A binder for this site has to cover exposed hydrophobic side chains while also satisfying the charged residues, a histidine and the backbone groups that lie among them. The target is an ABC transporter ATP-binding protein from Corynebacterium phoceense, possibly a single domain of it, and the binder is a nanobody.

Target sequence: MLAIVVALSANAELTLLDEPYLGLDDTNRTIFYDNLPHDRTMVVATHALEESAQHFDRFLLMGEGMQDYSAAELDDAFVVAPGSPDLAPHAVRTEEIAGQSRMVVPRGIVDGTPLPLADAVRILGGQR

Starting nanobody: EVQLVESGGGLVQAGGSLRLSCVASGITSSINNMAWYRQPPGNERDWVATIAFILTKYADSVKGRFTVSRDNAKNTLYLQMNSLEPEDTATYYCWDPKNKIWGQGTLVTVSS

The two are predicted to dock like this:
Amino acid sequence: MLAIVVALSANAELTLLDEPYLGLDDTNRTIFYDNLPHDRTMVVATHALEESAQHFDRFLLMGEGMQDYSAAELDDAFVVAPGSPDLAPHAVRTEEIAGQSRMVVPRGIVDGTPLPLADAVRILGGQR
Amino acid sequence: EVQLVESGGGLVQAGGSLRLSCVASGITSSINNMAWYRQPPGNERDWVATIAFILTKYADSVKGRFTVSRDNAKNTLYLQMNSLEPEDTATYYCWDPKNKIWGQGTLVTVSS
């Protein structure tokens, strides 16, 4: 099971929230994010990846292992490119769209379309 | 300038273990995406393992015997090689796809 924990650190005090916006409408989610304290460490457990990518700067990935990454590292992590045998050893995801293979590979191996942060988090956490 | 320096190669008996290191130096601040390759004597360079953030992939021939890991604080990539076989004899290279550089290689010889 993928669990993503996101935190904002301001001091030694720690606050843990488990799926804090589950069931909130768009208005109440906006209020939630606008009122997050910045004077303490906030750890948010959530599966709302696209939303989390917009609001947090560090990601603790808890799948088969546990690793802490910055948003900047995740934004720079991967590209999407046409699939090929040369890329396959490095591919963290392979997709077929309209009969054409596409591969997600580490940035730098080939020129490609940057992978959005939320998708990088999904892949690293074991989701597709 | 970025450099990759492998070490830890040597002569080992079949069934033995070695741990290879690859130290990255220069302006690279992160080794999140790295790979190991090997070149057996008289053959082409073959892919061994890739580490991408927390994800690892291995060639079928080494799965279950080799483990790649990384220590970002030391800018060091490791390859733990267990249950070594004579077919694992090769020069082992680390590769940084972001900077497109190879290390100089470290020779591993596995005797029967």
């Amino acid at each position: 099971m993928l669990a993503i924990v996101v935190a904002l650190s301001a001091n030694a005090e720690l606050t843990l929230l488990d799926e804090p916006y589950l069931g909130l409408d768009d208005t109440n989610r906006t209020i939630f994010y606008d009122n997050l304290p910045h004077d303490r460490t906030m750890v948010v457990a959530t599966h709302a990846l696209e939303e989390s990518a917009q609001h947090f700067d560090r990601f603790l990935l808890m799948g088969e292992g546990m690793q802490d990454y910055s948003a900047a590292e995740l934004d720079d992590a991967f590209v999407v490119a046409p699939g090929s045998p040369d890329l396959a050893p490095h591919a963290v995801r392979t997709e077929e769209i309209a009969g054409q293979s596409r591969m997600v590979v580490p940035r730098g191996i080939v020129d490609g379309t940057p992978l959005p942060l939320a998708d990088a988090v999904r892949i690293l956490g074991g989701q597709r | 300038e970025v450099q990759l320096v492998e070490s830890g190669g040597g002569l080992v008996q079949a069934g033995g273990s070695l741990r290879l290191s690859c130290v990255a130096s220069g302006i690279t601040s992160s080794i999140n995406n790295m790979a190991w390759y090997r070149q057996p004597p008289g053959n082409e360079r073959d892919w061994v393992a890739t580490i991408a953030f927390i994800l690892t992939k291995y060639a079928d021939s080494v799965k279950g015997r080799f483990t790649v890991s990384r220590d970002n604080a030391k800018n060091t990539l490791y390859l733990q090689m267990n249950s070594l076989e004579p077919e694992d004899t090769a020069t082992y290279y680390c590769w940084d796809p972001k900077n497109k550089i190879w290390g100089q290689g470290t020779l591993v010889t596995v005797s029967s």

Every structure and outcome described here is computed, and none comes from measurement. Residues are numbered sequentially along each chain, with no antibody numbering scheme.

In the starting model, the nanobody's CDR2 residues A52, F53, I54 and L55 cover a largely hydrophobic patch around target F78 and L124. Binder Y37, W47, T50 and K57 gather around target P89 and H90. CDR1 reaches target E73, A77 and P106, while CDR3 meets target D76, H90, G108 and I109. Each design is made from and compared with the reference, the best design so far, which at first is the starting nanobody.

## Design 1

Problem: What happens when A52D in CDR2 is combined with P97G in CDR3?

Solution: The design is predicted to bind far worse. In the reference, A52 rests against target F78 and P97 against target I109. A charge beside an aromatic ring or a more flexible CDR3 could each be costly, but the variant has no reliable pose to examine.

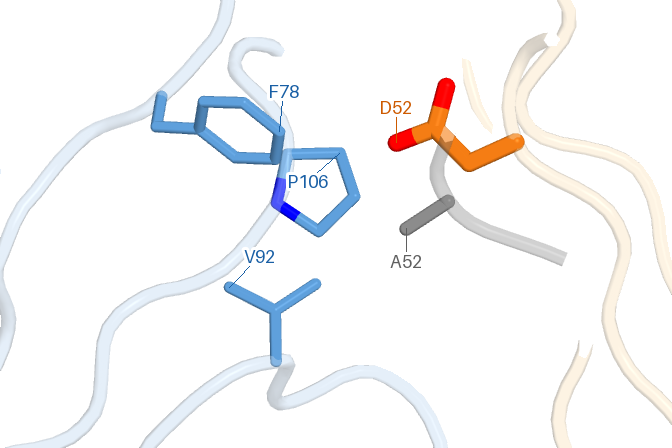
A52D near target F78, V92 and P106, with the old side chain gray, the new one orange and target residues blue. Dashes in these pictures mark polar contacts in a single prediction; some don't hold up in repeat predictions, and the text doesn't count them.

## Design 2

Problem: How does binding respond to two smaller CDR2 side chains, F53V and I54V?

Solution: Predicted affinity decreases. The F53 ring contacts target Y69, L74, A77, F78 and L124, while I54 touches target Q67 and L124. Valine probably cannot fill the ring's space, although the substitutions come together and the new contacts are uncertain.

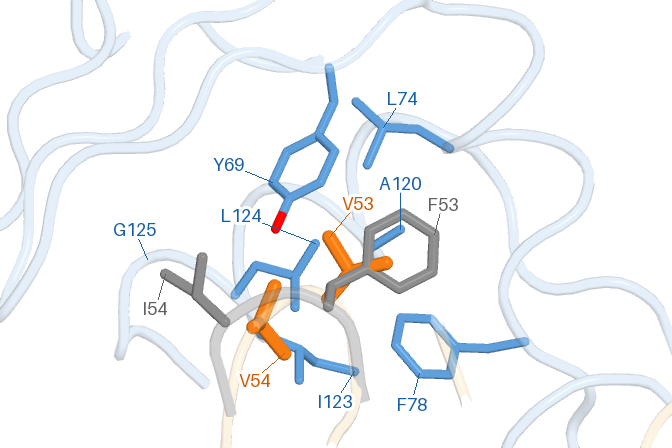
F53V and I54V, overlaid on the reference pose, near target Y69, L74, F78 and L124.

## Design 3

Problem: What about leucines at the same positions, F53L and I54L?

Solution: This pair is computed to be strongly unfavorable, and the nanobody cannot be placed with confidence. Leucine is hydrophobic but lacks both the flat face of phenylalanine and the branching pattern of isoleucine, so shape seems to matter in this patch.

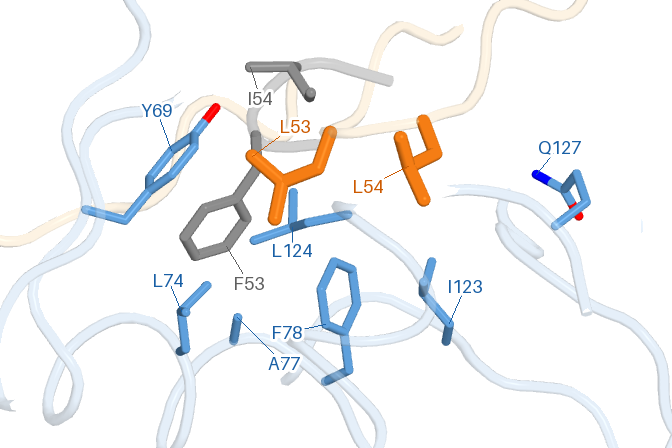
F53L and I54L with target Y69, L74, A77, F78 and L124.

## Design 4

Problem: What does K57L do by removing a charge from CDR2?

Solution: It is predicted to diminish binding sharply. K57 hydrogen-bonds to the backbone of target A88 and A91 and lies against P89. No dependable pose emerges for L57, but its side chain cannot donate hydrogen bonds to carbonyl oxygens, a likely reason for the loss.

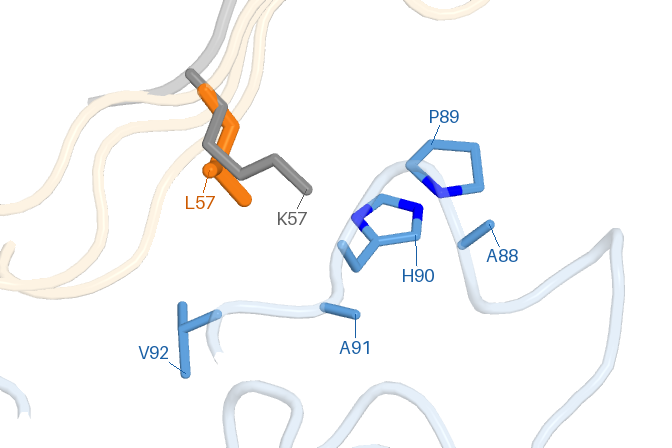
K57L beside the target stretch from A88 to V92.

## Design 5

Problem: How does a bulky aromatic substitution in CDR2, I54W, fare?

Solution: Predicted affinity stays about the same, and the starting nanobody remains the reference. W54 keeps the contacts with target Q67 and L124, adds L61 and Y69, and hydrogen-bonds to the L124 backbone. The position appears roomy, but the contacts do not explain the lack of gain.

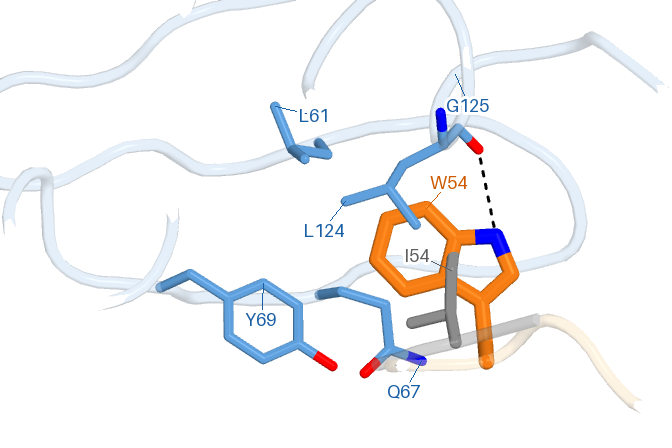
I54W with target L61, Q67, Y69 and L124.

## Design 6

Problem: What follows when N33M replaces a CDR1 amide with a longer, nonpolar chain?

Solution: The nanobody is predicted to bind worse. N33 hydrogen-bonds to the backbone of target A77 and touches P106, whereas M33 touches both without the bond. Elsewhere, binder N32 gains contact with target Y69, and binder K100 loses its hydrogen bond to the target G108 backbone. Methionine may be too long for this spot.

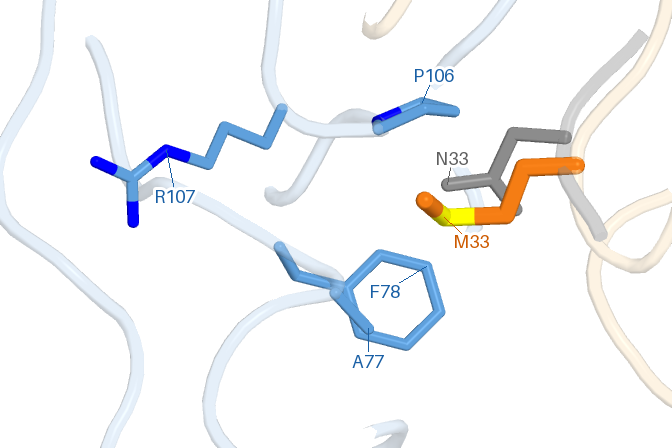
N33M near target A77, F78, P106 and R107.

## Design 7

Problem: What is the effect of I54V in CDR2 together with K98Y in CDR3?

Solution: Predicted affinity increases, and both substitutions enter the reference. K98 forms a salt bridge with target D76, while Y98 hydrogen-bonds to D76 and also lies against target R107. V54 retains target Q67 and L124, and both it and binder N32 gain contact with target Y69. A neutral, polar ring may suit a spot between opposite charges, though neither substitution can be credited alone.

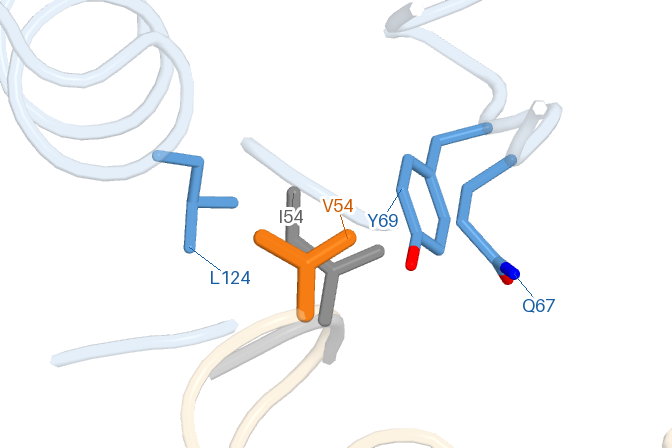
I54V with target Q67, Y69 and L124.

## Design 8

Problem: How do two hydrophobic substitutions, N33F in CDR1 and K57L in CDR2, act together?

Solution: They are predicted to diminish binding greatly, leaving no trustworthy pose. Neither new side chain can make the original hydrogen bonds to the target backbone at A77, A88 and A91. K57L is very unfavorable alone in design 4, so the share of N33F is unknown.

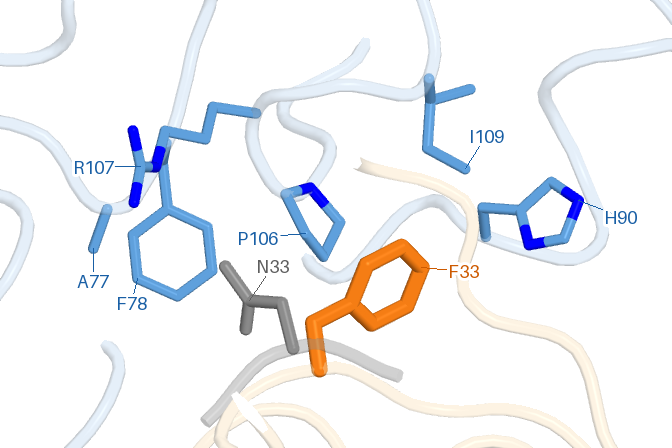
N33F among target A77, F78, H90 and P106.

## Design 9

Problem: What does P97N do by placing an amide in CDR3?

Solution: Predicted affinity decreases steeply. P97 sits against target I109, while the position of N97 cannot be modelled reliably. A polar amide is plausibly a poor partner for that hydrocarbon side chain.

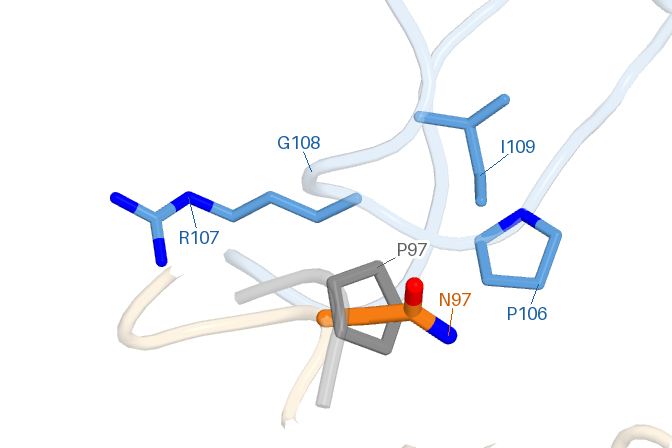
P97N beside target P106, R107, G108 and I109.

## Design 10

Problem: What results from A52G in CDR2 with Y98R in CDR3?

Solution: The combination is computed to be highly unfavorable, and its contacts are unresolved. Glycine removes the methyl group that touches target F78. Arginine could pair with target D76, but it brings positive charge near target R107, where the tyrosine rests. Either substitution could be responsible.

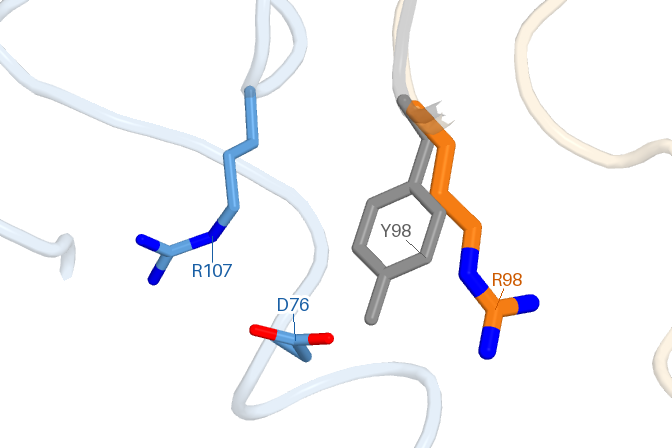
Y98R, overlaid on the reference pose, with target D76 and R107.

## Design 11

Problem: How does the nanobody respond to L55I in CDR2 and P97I in CDR3?

Solution: It is predicted to bind better, and this design becomes the reference. I55 touches target V92 and L124 just as L55 does, while I97 keeps target I109 and adds P106. Binder K100 now lies against target G108, and binder N32 loses contact with target Y69. Wider nonpolar coverage by I97 is one possible reason, but the altered shape at 55 may matter too.

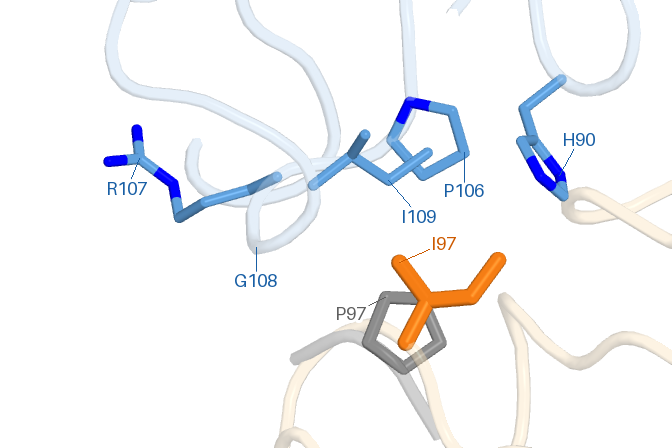
P97I with target H90, P106, G108 and I109.

## Design 12

Problem: What happens with T50V and A52D, both in CDR2?

Solution: Predicted affinity decreases greatly, and no convincing pose is found. T50 touches and hydrogen-bonds to target H90, and valine has a similar shape but no hydroxyl. Aspartate again brings charge toward target F78. The two possible costs cannot be separated here.

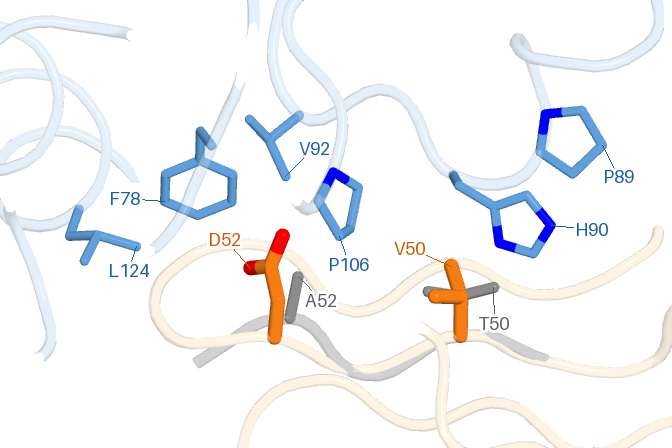
T50V and A52D, overlaid on the reference pose, near target F78, P89, H90 and V92.

## Design 13

Problem: What does shortening a polar CDR1 side chain with N33S do?

Solution: It is predicted to boost binding, and S33 joins the reference. Serine keeps the contact with target P106 but gives up the hydrogen bond to the target A77 backbone, so the contacts do not explain the gain. Taken with N33M, the result suggests that small size counts for more here than that bond.

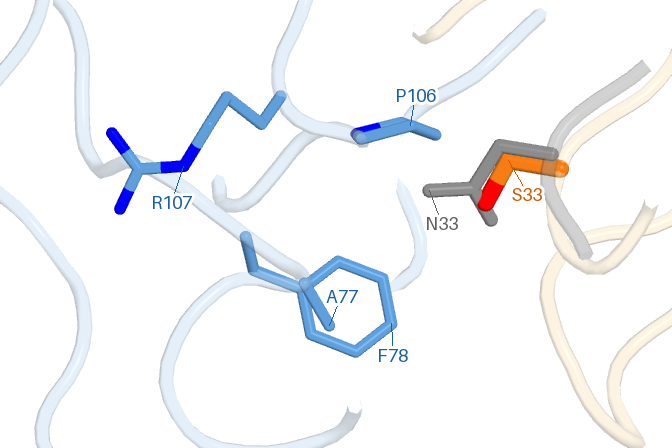
N33S near target A77, F78, P106 and R107.

## Design 14

Problem: What if V54I and I97P restore two starting residues in CDR2 and CDR3?

Solution: Predicted binding is essentially unchanged, so the reference keeps V54 and I97. Either residue at 54 touches target Q67, Y69 and L124. I97 now reaches target P106, G108 and I109, whereas P97 meets only I109. In possible compensation, binder W95 gains target I109, and binder K100 trades its packing against target G108 for a backbone hydrogen bond.

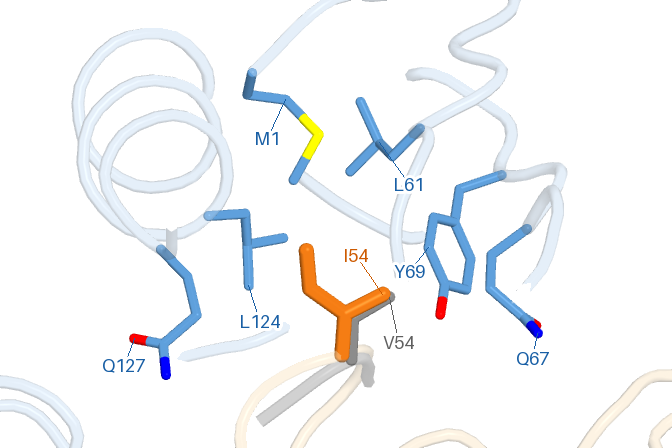
V54I with target L61, Q67, Y69 and L124.

## Design 15

Problem: How does S33N in CDR1 fare alongside A52D in CDR2?

Solution: The design is predicted to bind much worse and has no reliable pose. S33N undoes an earlier gain beside target P106. A52 only grazes target F78, V92, P106 and L124, yet these nonpolar surroundings would offer a buried carboxylate little compensation for lost water. Every design with A52D fares badly, which implicates it without isolating it.

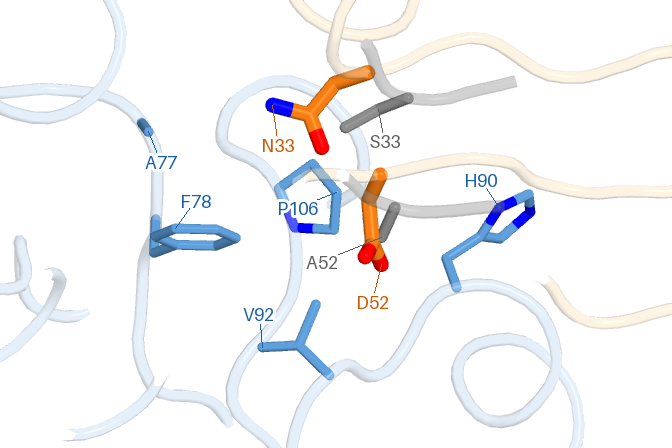
S33N and A52D among target A77, F78, V92 and P106.

## Design 16

Problem: What is the effect of adding positive charge to CDR3 with N99R?

Solution: The substitution is computed to be roughly neutral and is not carried forward. Neither asparagine nor arginine makes a lasting contact with the target, which probably explains the indifference.

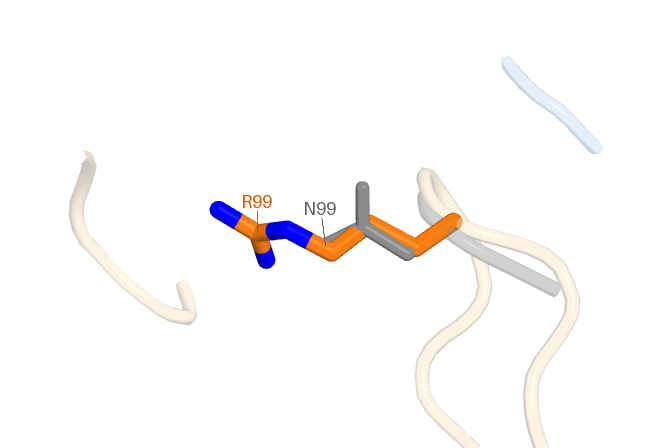
N99R, with no target residue close enough to be drawn.

## Design 17

Problem: What follows from I97N, which makes a CDR3 side chain polar at a similar size?

Solution: It is predicted to diminish binding severely. I97 covers target P106, G108 and I109, and the variant cannot be positioned confidently. Asparagine fares badly whether it replaces proline or isoleucine, which points to a need for nonpolar character more than for proline's rigidity.

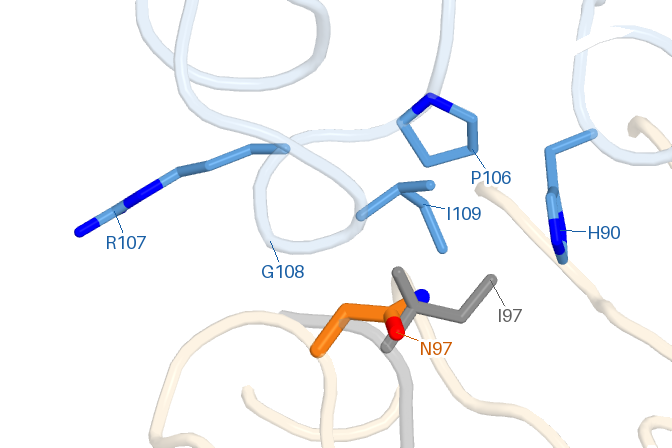
I97N with target H90, P106, G108 and I109.

## Design 18

Problem: How do N32H in CDR1 and K57V in CDR2 affect binding?

Solution: Predicted affinity decreases. H32 preserves the contact with target Y69 and the hydrogen bond to E73, and also packs against E73. V57 loses the bonds to the target A88 and A91 backbone and merely brushes P89 and A91. That loss probably outweighs the gains elsewhere: a hydrogen bond from binder T50 to the target P89 backbone, and contacts of binder A52 and W95 with target F78 and I109, respectively.

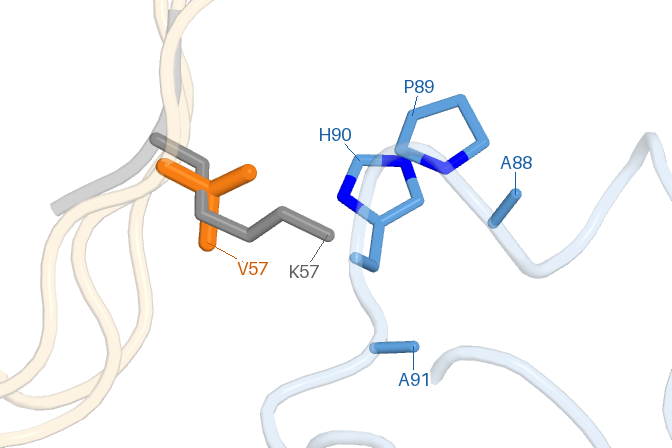
K57V beside target A88, P89, H90 and A91.

## Design 19

Problem: What happens when T50V removes a hydroxyl from CDR2 and I97T adds one to CDR3?

Solution: The pair is computed to be very unfavorable and is set aside. V50 loses the hydrogen bond and packing with target H90 and scarcely reaches P89, while T97 retains only target I109. Binder Y37 also loses its packing against target H90, Y98 its bond to target D76, and K100 its contact with target G108. The interface seems to loosen around both substitutions, so neither takes the blame alone.

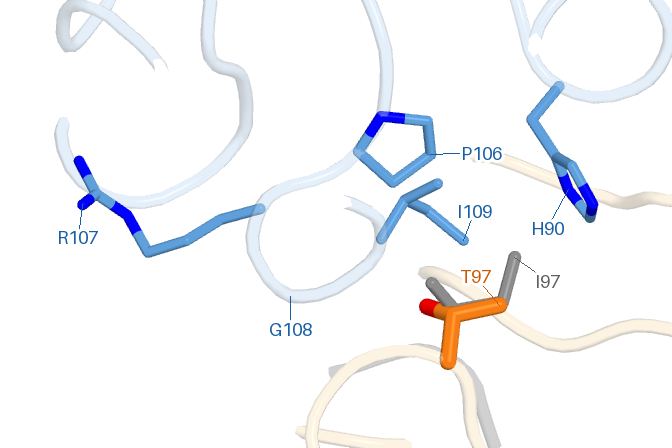
I97T with target H90, P106, G108 and I109.

## What the predictions favor

The best design overall is design 13, which carries N33S, I54V, L55I, P97I and K98Y. It is predicted to bind far better than the starting nanobody, and its interface is modelled with moderate confidence.

Final sequence: EVQLVESGGGLVQAGGSLRLSCVASGITSSINSMAWYRQPPGNERDWVATIAFVITKYADSVKGRFTVSRDNAKNTLYLQMNSLEPEDTATYYCWDIYNKIWGQGTLVTVSS

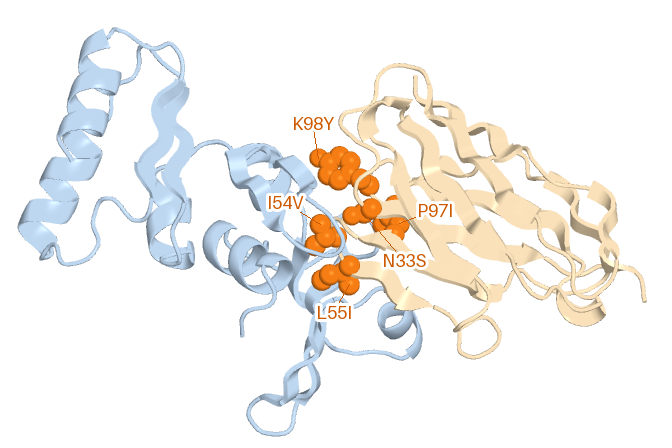
The whole final complex, with the target pale blue, the binder pale orange and the side chains that differ from the start as orange spheres.

The predictions favor nonpolar side chains over two target patches. Around target Y69, F78 and L124, they favor an aromatic F53 with an aliphatic residue at 55, while position 54 tolerates valine, isoleucine or tryptophan. Against target P106 and I109, binder position 97 suits isoleucine or proline, and a small serine does best at 33.

Polar groups are favored where they have a specific partner: binder K57 with the backbone of target A88 and A91, binder Y37 and T50 with target H90, and binder N32 with target E73. Tyrosine at 98 appears to suit target D76 and R107, although its effect is never isolated.

The clearest things to avoid are leucine at 57, asparagine at 97 and methionine at 33. With less certainty, because the substitutions come in pairs, the predictions also argue against aspartate or glycine in place of A52, a smaller aliphatic residue in place of F53, and removal of the T50 hydroxyl.